The target is a DUF2190 domain-containing protein from Pseudomonadota.

Target sequence: MRNHGLVKTFFAAAAFEGYRIVKFGADDDTVALATAPADKSLGVVDMLGASAAGVSCDIVLTGIAEVEYGGPVTRNDDLTADAQGRAVVAASGNRIIGKAMATGVLGDIGSVLLDRGVAA

Starting binder sequence: SKKEEYIEYAKEMKQYYVERKRNLLENYDEDDEDDKRSLRNARERIKEADKVIKILKEHFESEAYVERLLKEAGLLSYAPAIRRYLRQLQ

Predicted starting complex, target first:
Amino acid sequence: MRNHGLVKTFFAAAAFEGYRIVKFGADDDTVALATAPADKSLGVVDMLGASAAGVSCDIVLTGIAEVEYGGPVTRNDDLTADAQGRAVVAASGNRIIGKAMATGVLGDIGSVLLDRGVAA
Amino acid sequence: SKKEEYIEYAKEMKQYYVERKRNLLENYDEDDEDDKRSLRNARERIKEADKVIKILKEHFESEAYVERLLKEAGLLSYAPAIRRYLRQLQ
Repeated sequence: MRNHGLVKTFFAAAAFEGYRIVKFGADDDTVALATAPADKSLGVVDMLGASAAGVSCDIVLTGIAEVEYGGPVTRNDDLTADAQGRAVVAASGNRIIGKAMATGVLGDIGSVLLDRGVAA
Repeated sequence: SKKEEYIEYAKEMKQYYVERKRNLLENYDEDDEDDKRSLRNARERIKEADKVIKILKEHFESEAYVERLLKEAGLLSYAPAIRRYLRQLQ
């Protein structure tokens, strides 16, 4: 399920698959894969990801984005990034990319309501 | 069939970027670097999707064969996107 709000085009700092969580890279117009729960995640790249450093990619910044799950997720869980930029259930103190809109398992293309914060 | 499912999803991907291009053009500012980058990206994605659709229609012998053709054409990112989408439908 998706219902994109704001979508912007960024340059990729490296190659990454689609449906992954990203953070700012070194410049205002660059994104990198988020790889840890402490990363200040920005949004989710669309289904095509980025094939190499320096290519353009579209990042969903608001609304409901499709995101790959990195483990079991229940609807309404707070989500954070794993080492591969997949969405996993956040632990206390983790940065949150948003709320799970659907229950799923490892490898599913799930759904996140983008709502950045810190897990309680 | 898998061939038909792949083609239908590639058409949906194209339509996503056609719609994005149309929306970008409604208030396009040629002096805005964000607008220019977004429009170039949408146009390029549409061209890529047309190439993917052509490859799928003409050469779908197996998933592995199509992935090799997409890789040789610089379009490998389309193969994982399609497979992940189709897994979601099951």

All structures and outcomes described here were computed, and none was measured in an experiment.

## Design 1: M13I and R84Q

The predicted affinity conferred by M13I and R84Q exceeded that of the starting design. In helix 1, M13 had rested on the target's M47 and L48, whereas I13 touched only M47. In helix 4, R84 had made a salt bridge with target E17 and packed against Y19 and I109, but lay near the target's positive R20. Neutral Q84 kept only the I109 contact. Relief of charge repulsion may have helped, though neither edit was isolated. Both were carried forward.

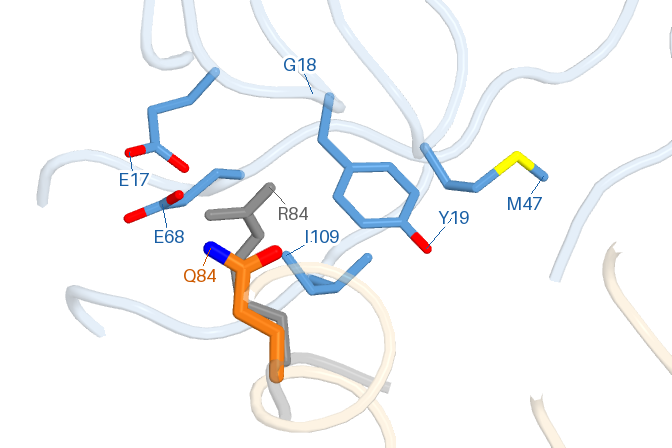
R84Q near target E17, Y19, E68 and I109, with the old side chain gray, the new one orange and target residues blue. Throughout, dashed lines are the polar contacts of just the one model drawn; only those that persist from model to model count as bonds in the text.

## Design 2: R20F and Q84L

With R20F and Q84L applied, binding was predicted to go down from the best design so far. The binder's R20, in helix 1, had formed a salt bridge with target D58 and a hydrogen bond with T9. Phenylalanine could make neither and retained only the packing on V7. L84 added contact with target Y19, which probably could not repay those polar losses.

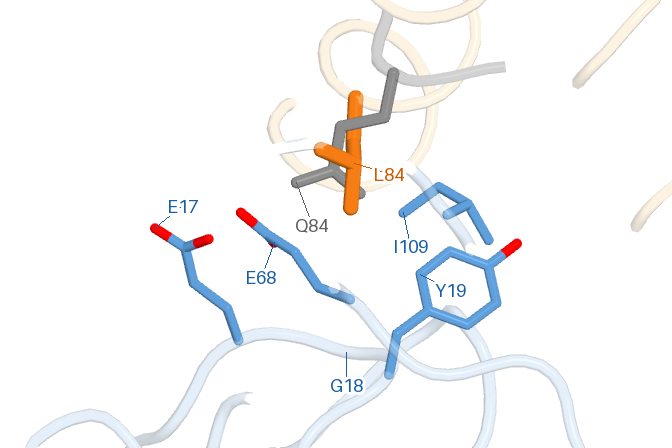
Q84L beside target E17, Y19, E68 and I109.

## Design 3: I13L

Once I13L was introduced, the binder was expected to hold the target more loosely. Leucine reached target L48 as well as M47, but the binder's A81 lost its contact with M47. These isomers differ in where they branch, so side-chain shape may have governed how the helices settled around M47.

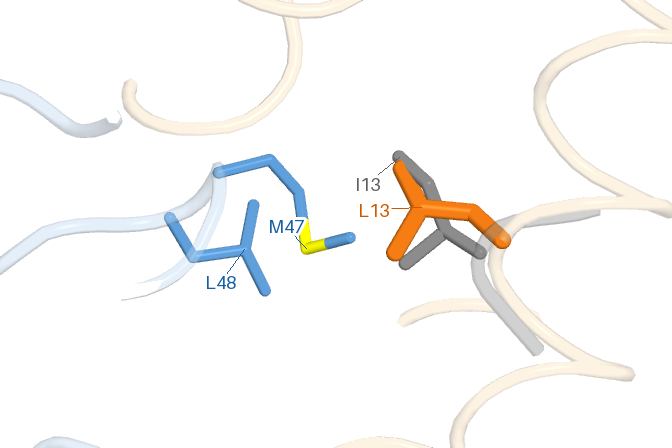
I13L with target M47 and L48.

## Design 4: R37Y and Q84D

The R37Y and Q84D variant was compared with the best design so far, and its predicted binding was judged worse. R37, in helix 2, had hydrogen-bonded to the backbone of target T9 and lain against T9 and F11, while tyrosine only grazed T9. D84 left target I109 and put a negative charge near the acidic E17 and E68. Either change could have been costly.

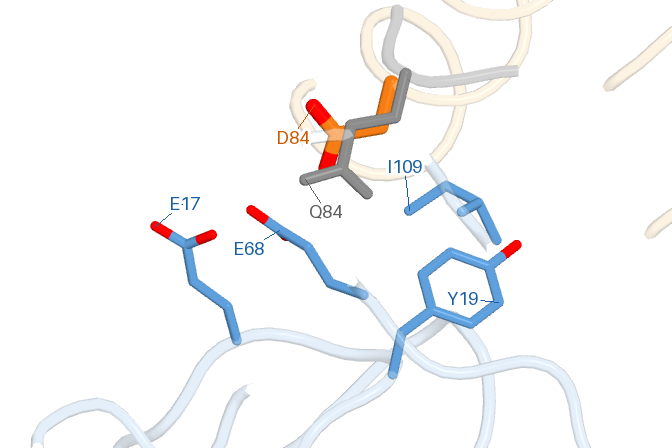
Q84D among target E17, Y19, E68 and I109.

## Design 5: N41G

In the N41G variant, the modelled interaction with the target was weakened. N41, in helix 2, had packed against target T9 and S56 and hydrogen-bonded to D58. Glycine made no lasting contact, and the binder's I13 and A81 also came away from target M47. The site seemed to need a side chain to fill it, and glycine may also have loosened the helix.

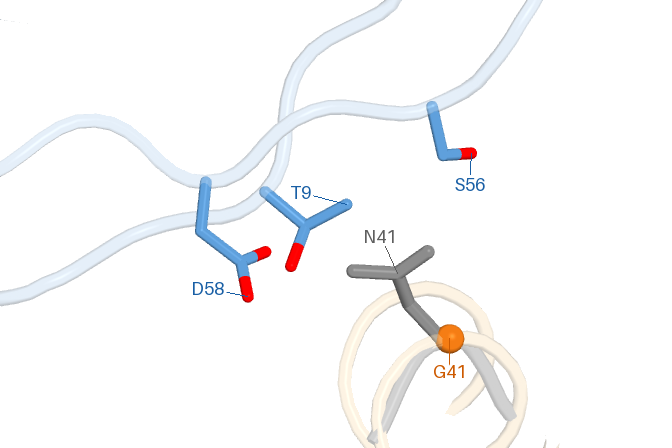
N41G opposite target T9, S56 and D58.

## Design 6: S38V and Y78K

Adding S38V and Y78K was predicted to make binding far weaker. S38, in helix 2, had hydrogen-bonded to target T9, and Y78, in helix 4, had covered target L48. Valine lacks a hydroxyl, and charged lysine is a poor substitute for a ring against leucine. The variant could not be placed reliably on the target, however, so these explanations remained tentative.

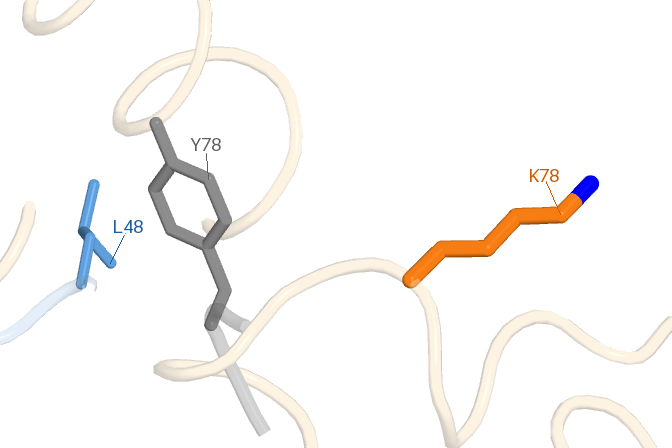
Y78K near target L48, with the variant laid onto the earlier design's pose.

## Design 7: S38A and Y78N

The computed affinity conferred by S38A and Y78N trailed that of the best design so far. A38 lost the hydrogen bond to target T9, and N78 abandoned target L48 to hydrogen-bond with E17. The binder shifted, breaking the hydrogen bond from its Y16 to target H4. The original residues may have helped hold the pose, though their roles could not be separated.

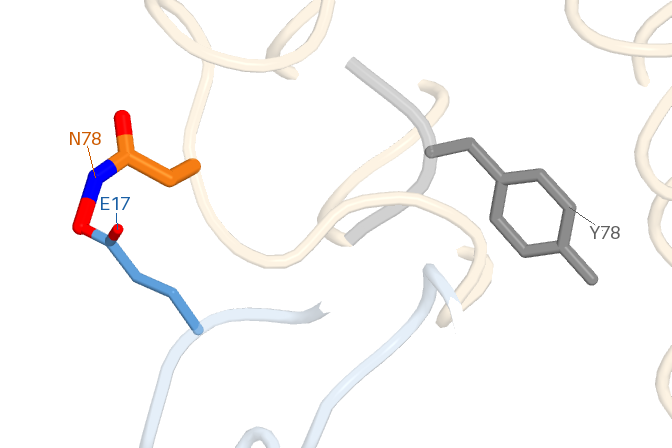
Y78N beside target E17, with the old binder laid onto the new pose.

## Design 8: Y16F and R20N

With Y16F and R20N applied, binding was expected to go down. In helix 1, F16 lost tyrosine's hydrogen bond to target H4 but spread its packing from H4 and M47 to R2, D46 and V60. The short, neutral N20 hydrogen-bonded to H4 and still touched V7, but gave up target T9 and the D58 salt bridge. The binder's S38 also released T9. Broader packing apparently did not offset the lost polar bonds.

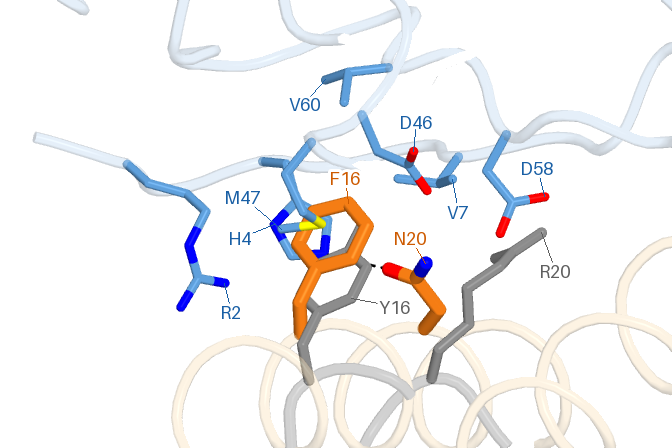
Y16F and R20N with target R2, H4, V7, D46, M47 and D58.

## Design 9: R20M and S38T

Once R20M and S38T were introduced, the binder was predicted to bind more loosely. Methionine imitated arginine's long stem and stayed on target V7, but could not bond to T9 or D58. T38 kept a hydroxyl, now directed at the T9 backbone. Every replacement of the binder's R20 up to this point had removed the salt bridge and lost ground, although always alongside another edit.

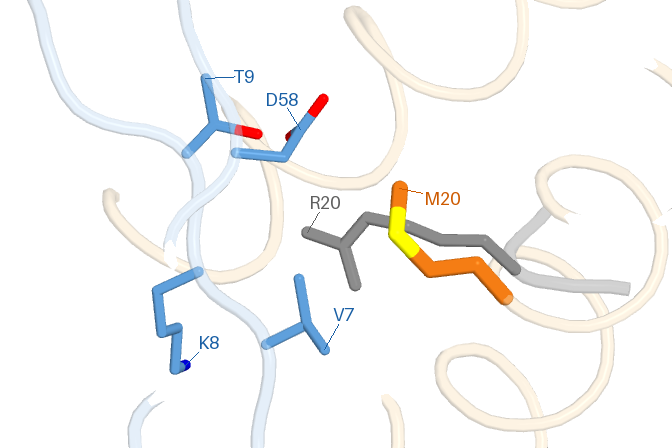
R20M near target V7, T9 and D58.

## Design 10: R37Y and S38I

The R37Y and S38I variant was set against the best design so far, and its computed binding was judged far worse. Y37 again made only glancing contact with target T9, while I38 traded serine's hydrogen bond for packing on target K8. The binder's R20 lost its bond to T9 too. Stripping the polar partners from this part of the target strand was a likely cause.

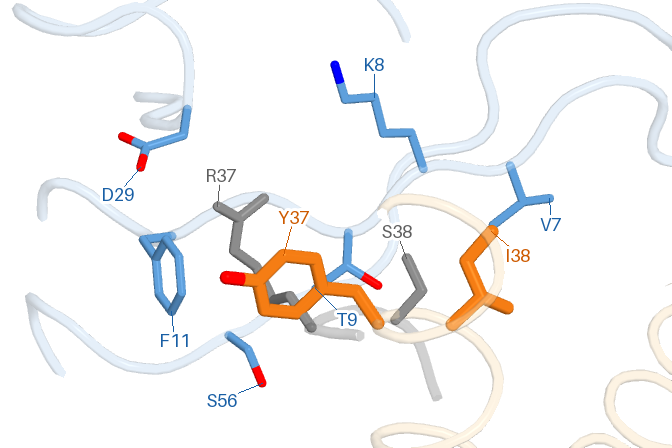
R37Y and S38I facing target K8, T9, F11 and D29.

## Design 11: Y17G

In the Y17G variant, the predicted interaction was greatly weakened. Y17, in helix 1, had hydrogen-bonded to target D46 while packing against M47 and L48, a double role that suits a ring bearing a hydroxyl. Glycine did neither job and may have destabilized the helix. New salt bridges from the binder's R45 to target D46 and D58 did not rescue the design.

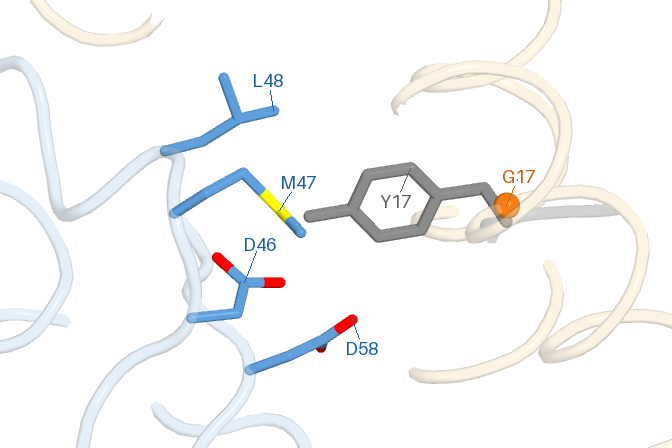
Y17G opposite target D46, M47, L48 and D58.

## Design 12: Y9K and N41H

Adding Y9K and N41H was predicted to make binding tighter. In helix 1, K9 gave up tyrosine's hydrogen bond to target Y19 and found no stable partner. H41 still packed against target T9 and S56 but lacked asparagine's bond to D58, and the binder's R20 and R45 lost hydrogen bonds as well. The contacts did not explain the gain, and neither edit could be credited alone. Both entered the best design so far.

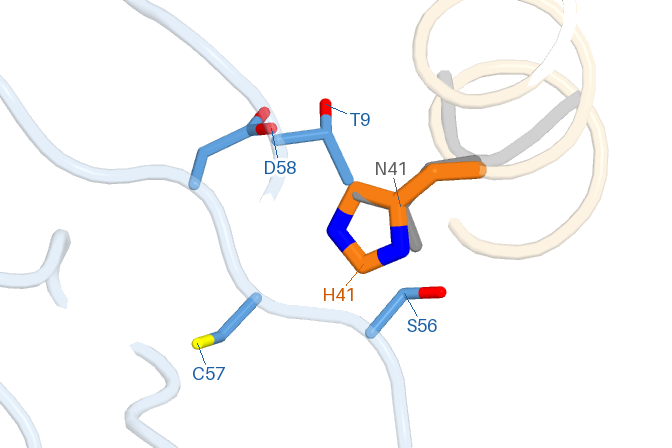
N41H with target T9, S56, C57 and D58.

## Design 13: H41L and S77L

The predicted affinity conferred by H41L and S77L roughly equalled that of the best design so far. L41 packed against target S56 and C57 instead of T9 and S56. In helix 4, L77 settled on target L48, which serine had only brushed. Meanwhile the binder's R37 lost its salt bridge with target D29 and neared the positive K8. Gains and losses may have cancelled, and the edits were not kept.

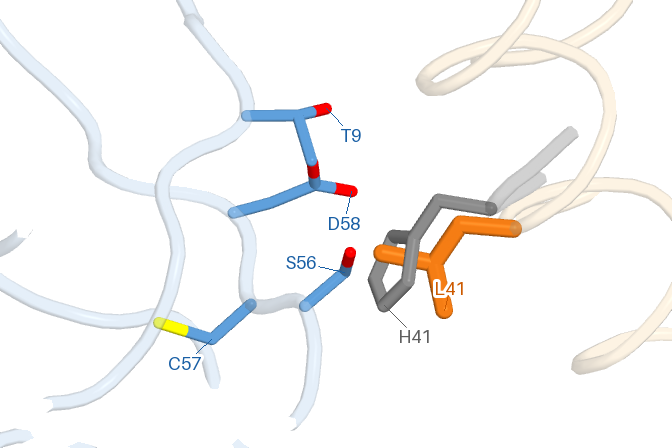
H41L beside target T9, S56, C57 and D58.

## Design 14: Y16F

With Y16F applied alone, binding was expected to stay about flat. The ring still lay against target R2, H4 and M47, although the hydrogen bond to H4 was gone. The hydroxyl thus seemed dispensable, which pointed to R20N as the likelier problem in design 8. Y16 was retained.

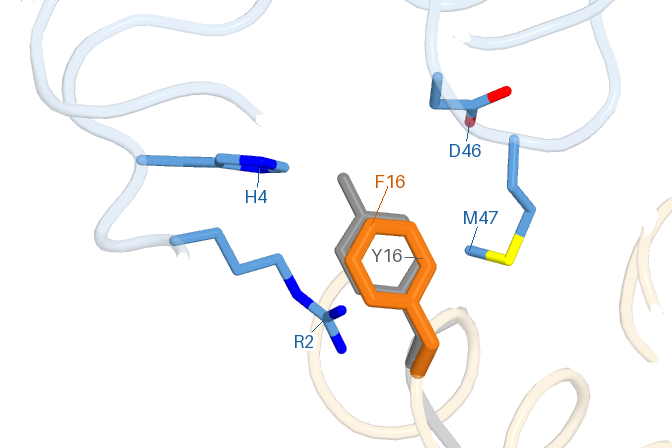
Y16F against target R2, H4, D46 and M47.

## Design 15: S38D

Once S38D was introduced, the binder was predicted to bind much as before. Aspartate preserved the hydrogen bond to target T9, added bonding to its backbone and formed a salt bridge with target K8. However, the binder's D34 lost its own bridge to K8, so the lysine had probably just changed partners. S38 stayed.

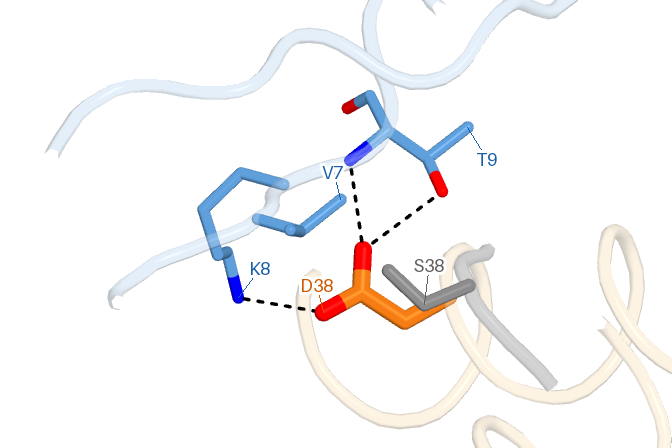
S38D near target V7, K8 and T9.

## Design 16: Q84S

The Q84S variant was compared with the best design so far, and its predicted binding was judged better. By this stage Q84 packed against target Y19 and I109 and hydrogen-bonded to E68. Serine kept only the I109 contact, but the binder's R87 now reached I109 too. The smaller side chain may have let the end of helix 4 approach the target more closely. Q84S was carried forward.

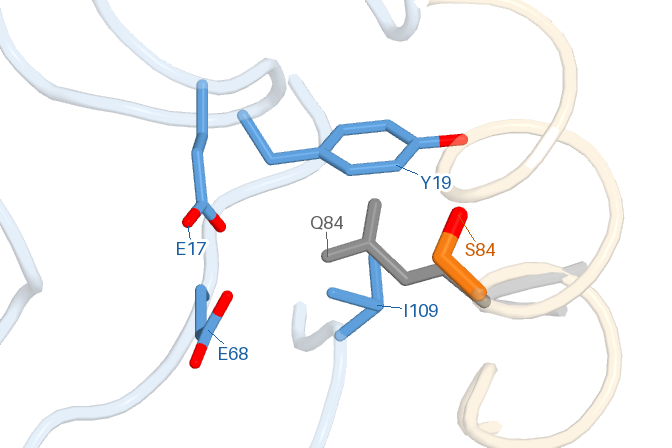
Q84S among target E17, Y19, E68 and I109.

## Design 17: Y78W and Y85H

Adding Y78W and Y85H was expected to leave binding about the same. W78 covered target L48 as tyrosine had. Also in helix 4, H85 lost Y85's faint contacts with target R2, Y19 and M47. Exchanging one ring for another seemed tolerated at both sites, but neither edit was kept.

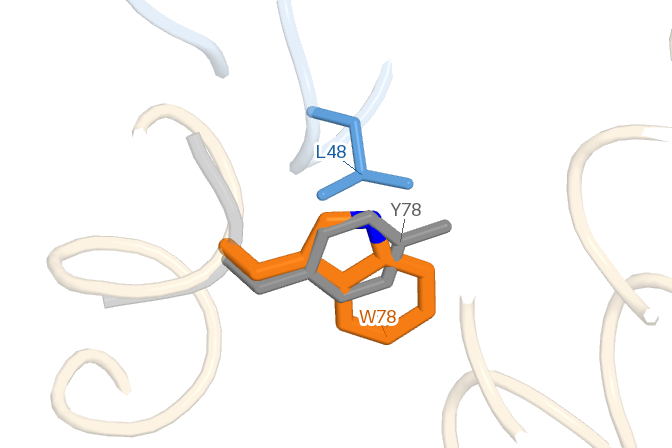
Y78W against target L48.

## What the predictions favor

Design 16 was the best overall, with a confidently modelled interface and far better predicted binding than the start. It carried Y9K, M13I, N41H and R84S.

Final binder sequence: SKKEEYIEKAKEIKQYYVERKRNLLENYDEDDEDDKRSLRHARERIKEADKVIKILKEHFESEAYVERLLKEAGLLSYAPAIRSYLRQLQ

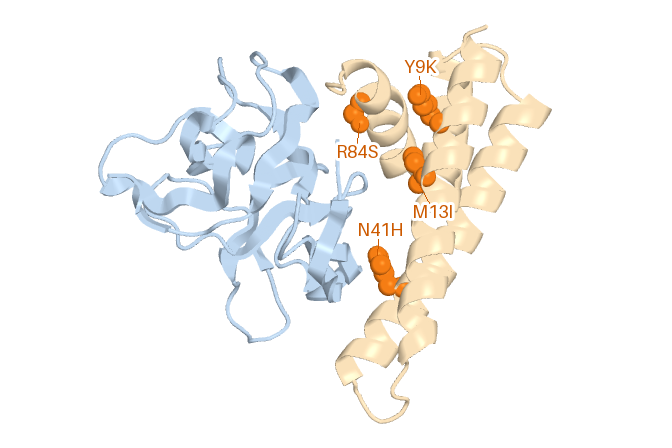
The final complex, with the target pale blue, the binder pale orange and side chains that differ from the start as orange spheres.

Around the target's M47 and L48, the predictions favored aromatic and hydrophobic cover. Binder Y17, which also bonded to target D46, had the clearest support. Position 16 accepted tyrosine or phenylalanine, position 78 appeared to accept tyrosine or tryptophan, and position 13 preferred isoleucine to leucine.

Along the target's V7 to F11 and nearby D58, they favored polar partners: arginine at binder position 20 for D58, arginine at 37 for the T9 backbone, and serine or aspartate at 38 for T9. Position 41 suited a side chain, such as histidine, that could pack against target S56.

Near target I109, they favored a small, neutral serine at binder position 84. Beyond it, the binder's R87 paired with target E68, and R87, Q88 and L89 gathered around I109, although these positions were never edited.

The predictions disfavored glycine at binder positions 17 and 41. With less certainty, because the edits came in pairs, they also argued against replacing R20 or R37, hydrophobic residues at 38, lysine or asparagine at 78, and a negative charge at 84.